Student: The target is an Rrf2 family transcriptional regulator from Paenibacillaceae: MKLNRIDQIAKPRFRIAVHVLVWLAQSGGVLSSATIAAQVKTHATFLRRVMAQLTRAGIVEAKEGRVGGYYMTKCPKELTLADIYRSLPEEREEDSQEELDCGEVGVQLDRHLESLMNQAEQQLILFLGRYTLADVMDSIGFGQVEPSEELLEIKKEGRLL

The starting design is a 64-residue minibinder: SKEEELRADFAEFKRENAREFARQVAEIRRRGGSEEDIERVRRRFQQVEKIYLRDFVDEWRASQ

This is the structural model for those sequences.
Amino acid sequence: MKLNRIDQIAKPRFRIAVHVLVWLAQSGGVLSSATIAAQVKTHATFLRRVMAQLTRAGIVEAKEGRVGGYYMTKCPKELTLADIYRSLPEEREEDSQEELDCGEVGVQLDRHLESLMNQAEQQLILFLGRYTLADVMDSIGFGQVEPSEELLEIKKEGRLL
Amino acid sequence: SKEEELRADFAEFKRENAREFARQVAEIRRRGGSEEDIERVRRRFQQVEKIYLRDFVDEWRASQ
Repeated sequence: MKLNRIDQIAKPRFRIAVHVLVWLAQSGGVLSSATIAAQVKTHATFLRRVMAQLTRAGIVEAKEGRVGGYYMTKCPKELTLADIYRSLPEEREEDSQEELDCGEVGVQLDRHLESLMNQAEQQLILFLGRYTLADVMDSIGFGQVEPSEELLEIKKEGRLL
Repeated sequence: SKEEELRADFAEFKRENAREFARQVAEIRRRGGSEEDIERVRRRFQQVEKIYLRDFVDEWRASQ
């Protein structure tokens, strides 16, 4: 079994989240779940989970009404890869949290290792904070468009609420 | 069946959403945040559930 290198280093859903946000930013407007799924080509359940995570983080919002759809609430020039990384929960806490019972010394070792790994993650977050979604899009030859008139109206209504 | 998979997924989502809501509320209270801060988070999480359900129903209907 072979894991994607990005998934091995970053949180499991980070790559998919960046893909989703690139397509939303490229559109400059509102995209339906079906359109996003077609562009990202991932399982629908997985996409729903990523969209929920991004919405909880305030990075995207759903369009109100029967049509549905999603839009970015953050400007791609102001959204860092660190912001995206922080929006995603830890995925490796599946079930077996405490598989090892090595006594007090083993508990101390695991606590110390966790502290070191948290420090390493802080460095990763600092590094990712140097790059915006716009930087990534520029690097791959994608340009974003100006927000559509529909998106501007949605954002005006959202601010009044 | 697909219906059973979708129902199980929604149940799991609801548990995850509730757990994350509780975590964020606890964090707000630990920092000394306001009830208005908590209400803002509540509205966001309600919106998340509404969106998830809408997409879930759309997928289920498309599978009929």

Where do they meet?

Tutor: The binder's two helices cover a helical stretch of the target bearing R48, R49, A52, T55 and R56, plus nearby strand and loop residues from E61 to Y70. All structures and outcomes here are predictions from a structural model, plausible but not verified by measurement.

Student: What happens with F13→N, in the binder's first helix?

Tutor: Computed binding goes down, so the start remains the running best. F13 only grazes target R49, A52 and R56, yet the mutant has no reliable bound arrangement. Such light contacts don't explain the loss.

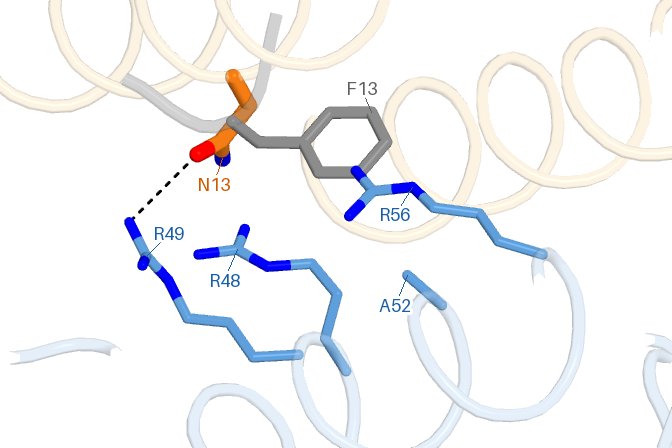
F13→N near target R48, R49, A52 and R56, with the old side chain gray, the new one orange and target residues blue. Throughout, dashed lines are the polar contacts of just the one model drawn; some don't hold up in repeat predictions, and the text doesn't count them.

Student: And F13→N + Q47→R + I51→R?

Tutor: This is predicted to boost binding greatly, and becomes the running best. N13 now hydrogen-bonds to target R56. In the second helix, Q47 has no lasting contact, whereas R47 forms a salt bridge with target E61 and lies against E64. R51 keeps isoleucine's contacts with target A62 and Y70 and adds G68. Since F13→N alone is unfavorable, the gain probably needs one or both arginines.

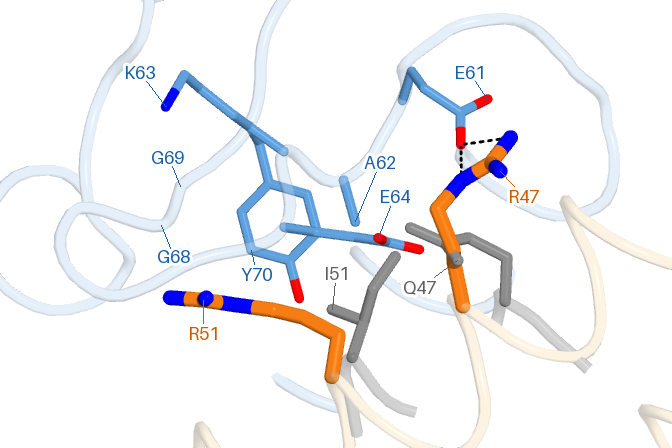
I51→R and Q47→R beside target E61, A62, E64, G68 and Y70.

Student: With those carried forward, what about Q24→L?

Tutor: It is expected to reduce affinity. Q24, in the first helix, hydrogen-bonds to the backbone of target R56. Leucine has no polar group to do that and merely brushes the residue, which likely explains the cost.

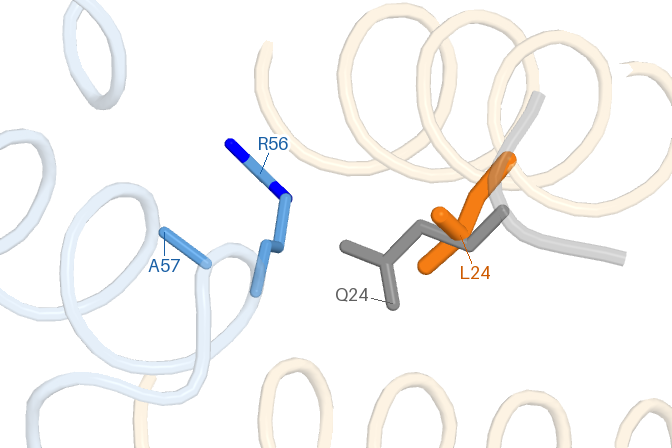
Q24→L beside target R56 and A57.

Student: How does R44→T + Y52→I fare?

Tutor: Computed binding goes down sharply. In the running best, R44 rests on target T55 and pairs with E61, while Y52 lies against target R48, R49 and A52. With both second-helix residues replaced, the binder cannot be placed reliably, and this mutant doesn't separate their effects.

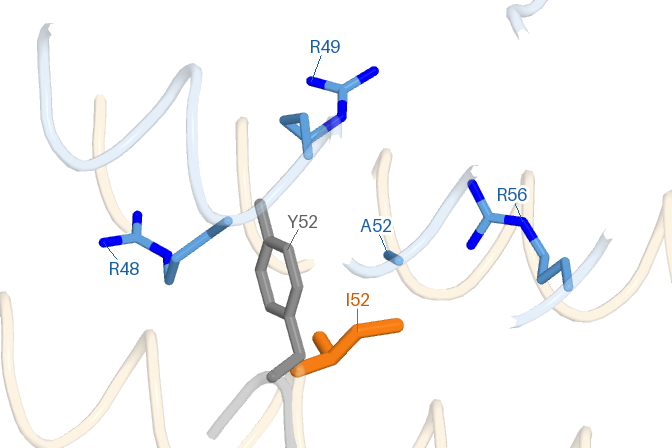
Y52→I laid onto the earlier design's pose, with target R48, R49, A52 and R56.

Student: And R44→H alone?

Tutor: It is predicted to diminish binding severely, again leaving no dependable complex. Histidine is shorter and mostly neutral, so it presumably cannot match arginine's reach toward target T55 and E61.

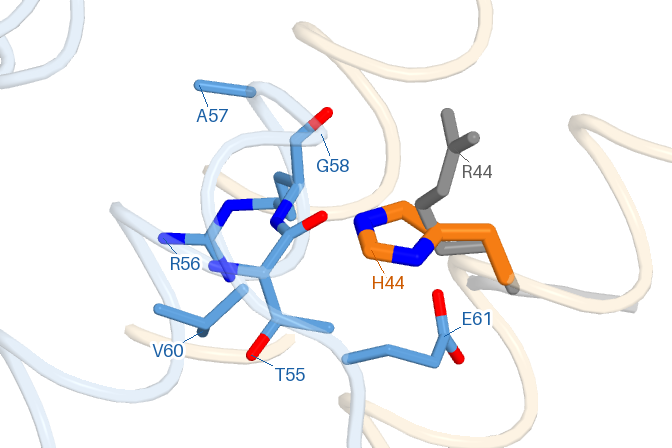
R44→H laid onto the earlier design's pose, near target T55, R56 and E61.

Student: What does R47→N do?

Tutor: Expected affinity hardly changes, and R47 stays. Asparagine gives up the contacts with target E61 and E64 and only skims A62, so this salt bridge seems dispensable.

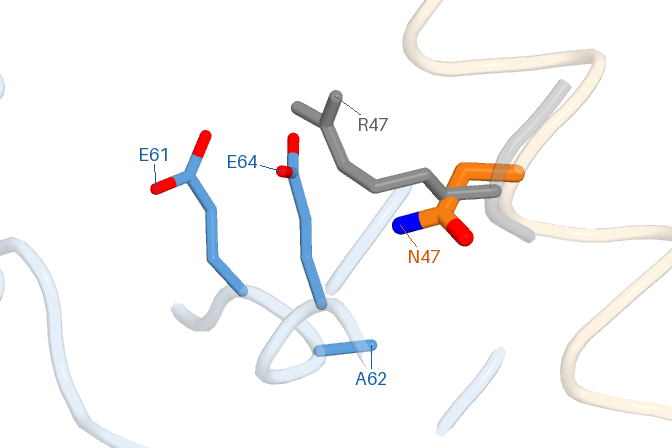
R47→N with target E61, A62 and E64.

Student: What about R40→G + F56→I?

Tutor: Computed binding goes up, making this the running best. Both sit in the second helix. Neither arginine nor glycine at 40 holds a contact with the target, and I56 leans on target R48 as F56 does. Elsewhere, binder R44 gains hydrogen bonds to the backbone of target T55 and R56, while binder D55 lets go of target Y70. A small shift in seating may help, but neither edit can take the credit alone.

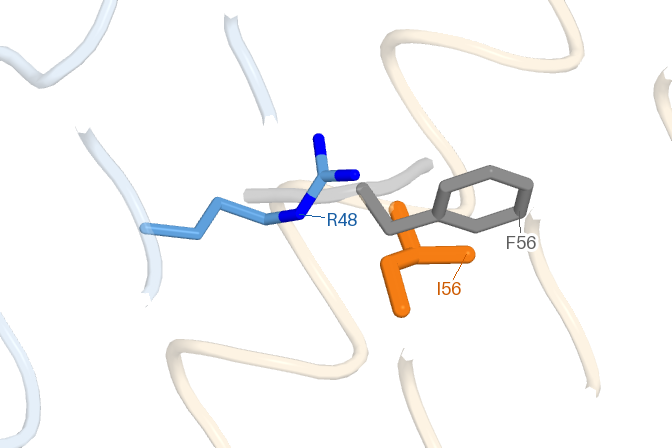
F56→I beside target R48.

Student: Building on that, E16→W + E59→W?

Tutor: The pair is expected to reduce affinity greatly. Binder E16 forms salt bridges with target R49 and R56, and binder E59 with target R48. W16 makes only glancing contacts, though W59 nestles among target residues including S33, A44, L47 and Y70. The added packing apparently cannot make up for the lost charge pairing.

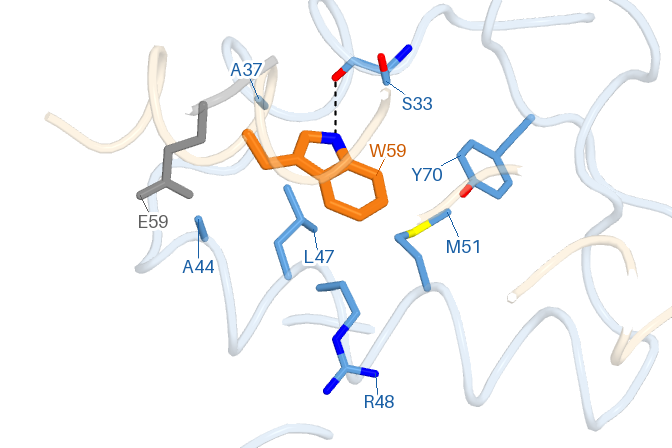
E59→W with the old binder laid onto the new pose, among target S33, A44, L47, R48 and Y70.

Student: And N13→L?

Tutor: Computed binding holds about level, so N13 stays. Leucine trades the hydrogen bond to target R56 for faint contact with R49, A52 and R56, suggesting that the bond matters little.

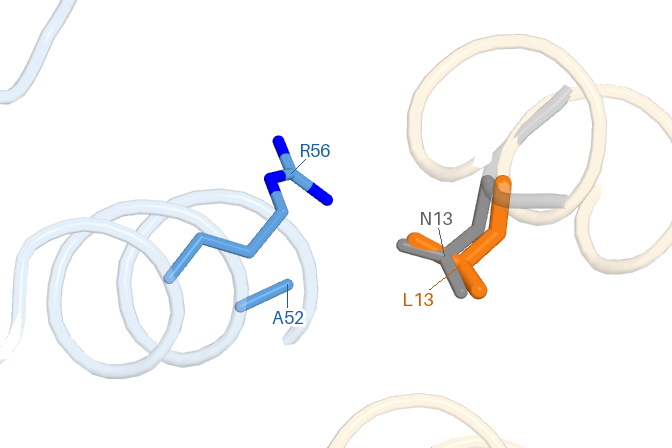
N13→L near target A52 and R56.

Student: What comes of E12→D + F45→L?

Tutor: Predicted affinity is much the same, and the running best stands. In the first helix, E12 lies against target R49, while D12 forms a salt bridge with it. In the second, L45 rests on target R56 just as F45 does. Each edit preserves chemical character, which may be why the pair is tolerated.

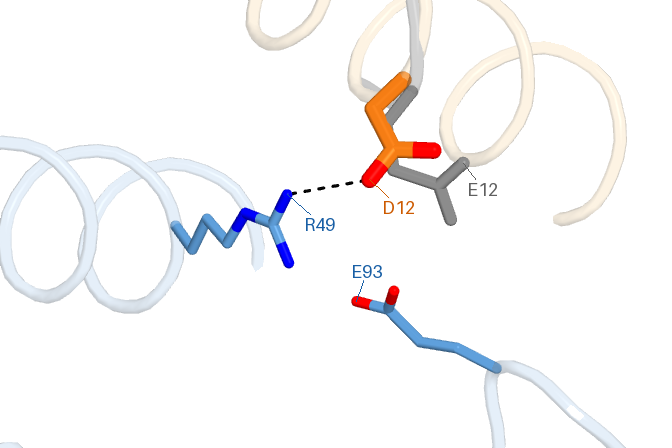
E12→D with target R49 and E93.

Student: How about D9→L + R54→E?

Tutor: These are predicted to diminish binding drastically, with no trustworthy placement on the target. Leucine cannot reproduce D9's salt bridges to target R48 and R49. Binder R54 sits near target R66, so a glutamate there might relieve repulsion. That makes D9→L the likelier culprit, though it isn't isolated.

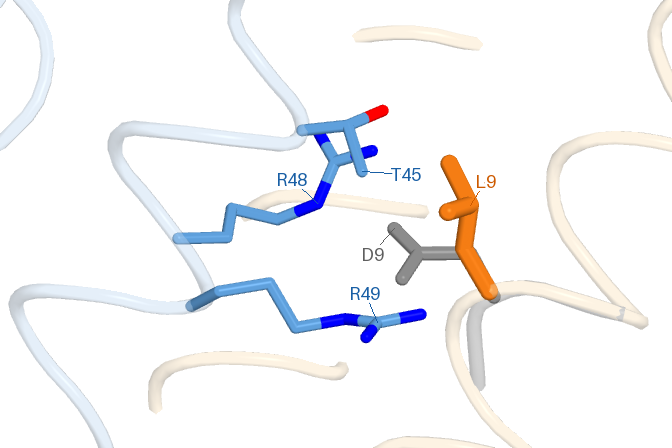
D9→L laid onto the earlier design's pose, near target T45, R48 and R49.

Student: And R44→Y + Y52→W?

Tutor: Computed binding goes down steeply, and no convincing complex emerges. R44 hydrogen-bonds to the backbone of target T55 and R56, while Y52 fits against target R48, R49 and A52 and hydrogen-bonds to R49. The bulky new rings may fit poorly or miss those bonds.

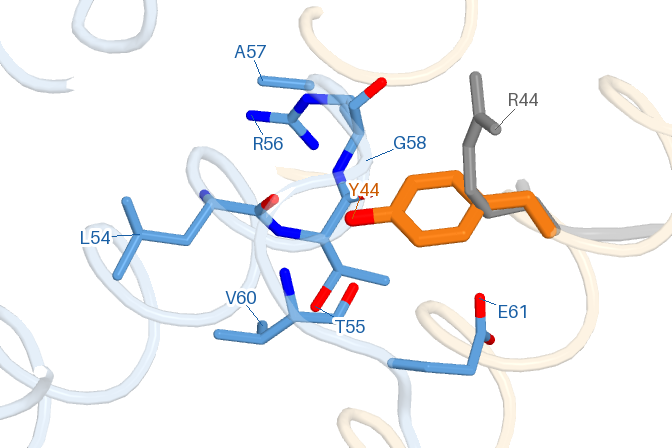
R44→Y laid onto the earlier design's pose, near target T55, R56 and E61.

Student: What about D9→A + R47→K + V48→W?

Tutor: Together they are expected to reduce affinity substantially. A9 loses the salt bridges to target R48 and R49. K47 still touches target E64 but no longer pairs with E61. W48 keeps valine's contacts with target A52, T55 and R56 and adds A62. Since binder position 47 tolerates asparagine, the missing acid or the tryptophan's bulk is the more plausible cause.

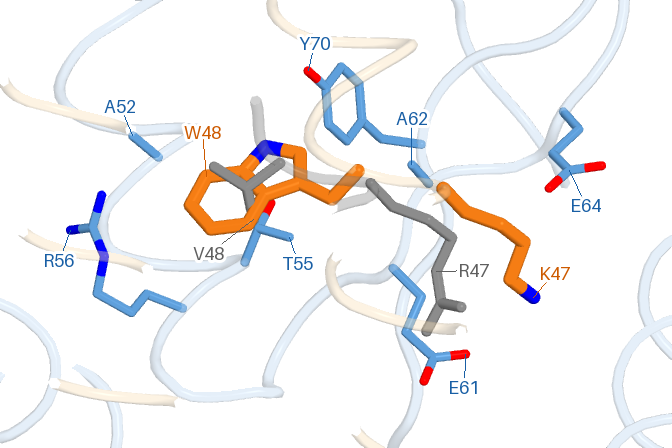
V48→W and R47→K near target A52, T55, R56, E61, A62 and E64.

Student: What does R51→M do?

Tutor: It is expected to enhance affinity, and this mutant becomes the running best. R51 lies against target A62, G68 and Y70, whereas methionine settles onto G69 and Y70. Binder K50 also gains a salt bridge with target E64. A flexible, uncharged chain may suit the tyrosine ring and glycine backbone better than arginine does.

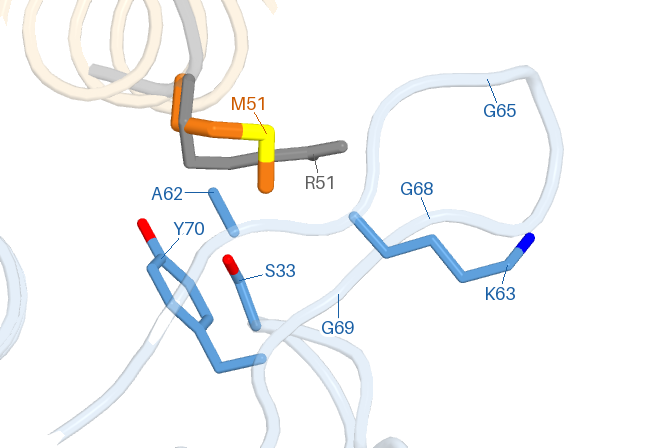
R51→M among target A62, G68, G69 and Y70.

Student: From there, F45→D?

Tutor: Computed binding goes down a long way. F45 lies against target R56, but aspartate scarcely reaches it, and binder N13 loses its hydrogen bond to that arginine. Given the earlier tolerance of leucine, this position seems to need nonpolar bulk more than an opposite charge.

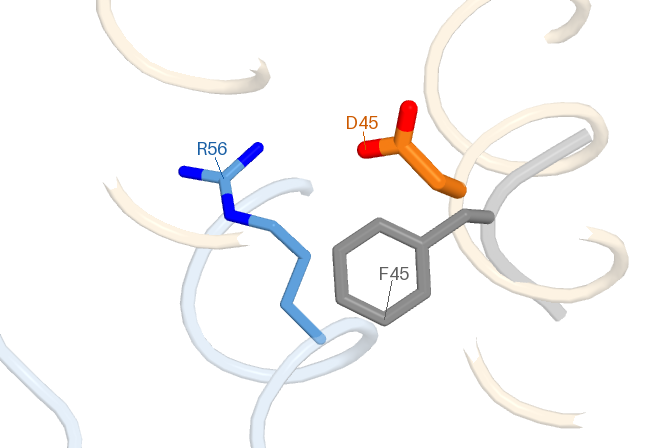
F45→D beside target R56.

Student: And Y52→L?

Tutor: That edit is predicted to diminish binding strongly. Leucine retains contact with target R48 and A52 but loses R49, and binder R47 and K50 both disengage from target E64. Tyrosine's length and flat ring probably span this patch in a way leucine cannot.

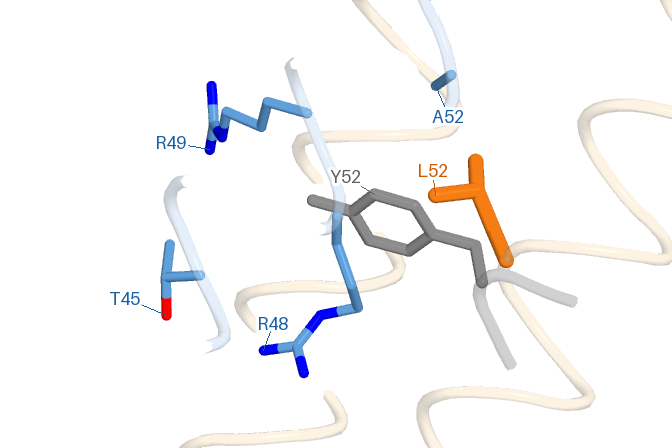
Y52→L with target T45, R48, R49 and A52.

Student: Which design is best overall?

Tutor: The one carrying F13→N + R40→G + Q47→R + I51→M + F56→I, with computed binding far above the start: SKEEELRADFAENKRENAREFARQVAEIRRRGGSEEDIEGVRRRFQRVEKMYLRDIVDEWRASQ

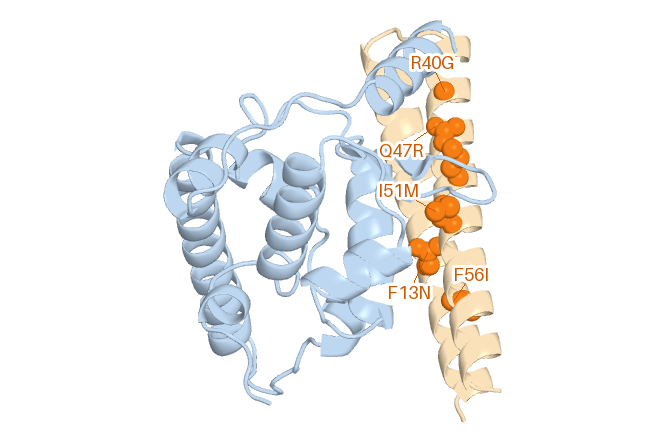
The final complex, with the target pale blue, the binder pale orange and side chains that differ from the start as orange spheres.

Student: So what does this target want from a binder?

Tutor: The predictions favor meeting target R48, R49 and R56 with both charge and packing. On the binder, that means acids at 9, 16 and 59, although these change only alongside other edits. It also means tyrosine at 52, a sizable nonpolar residue at 45 and probably a compact one at 48. Binder R44 and Q24 are favored for hydrogen bonds to the target's backbone, and methionine at 51 for lying against target Y70. Binder positions 12, 13 and 47 look more forgiving, though the effect at 13 may depend on the other residues present.

The predictions argue against trading the acids for nonpolar residues, putting aspartate at 45, or replacing binder Q24, R44 or Y52. They also caution against adding a large ring merely because it touches more of the target.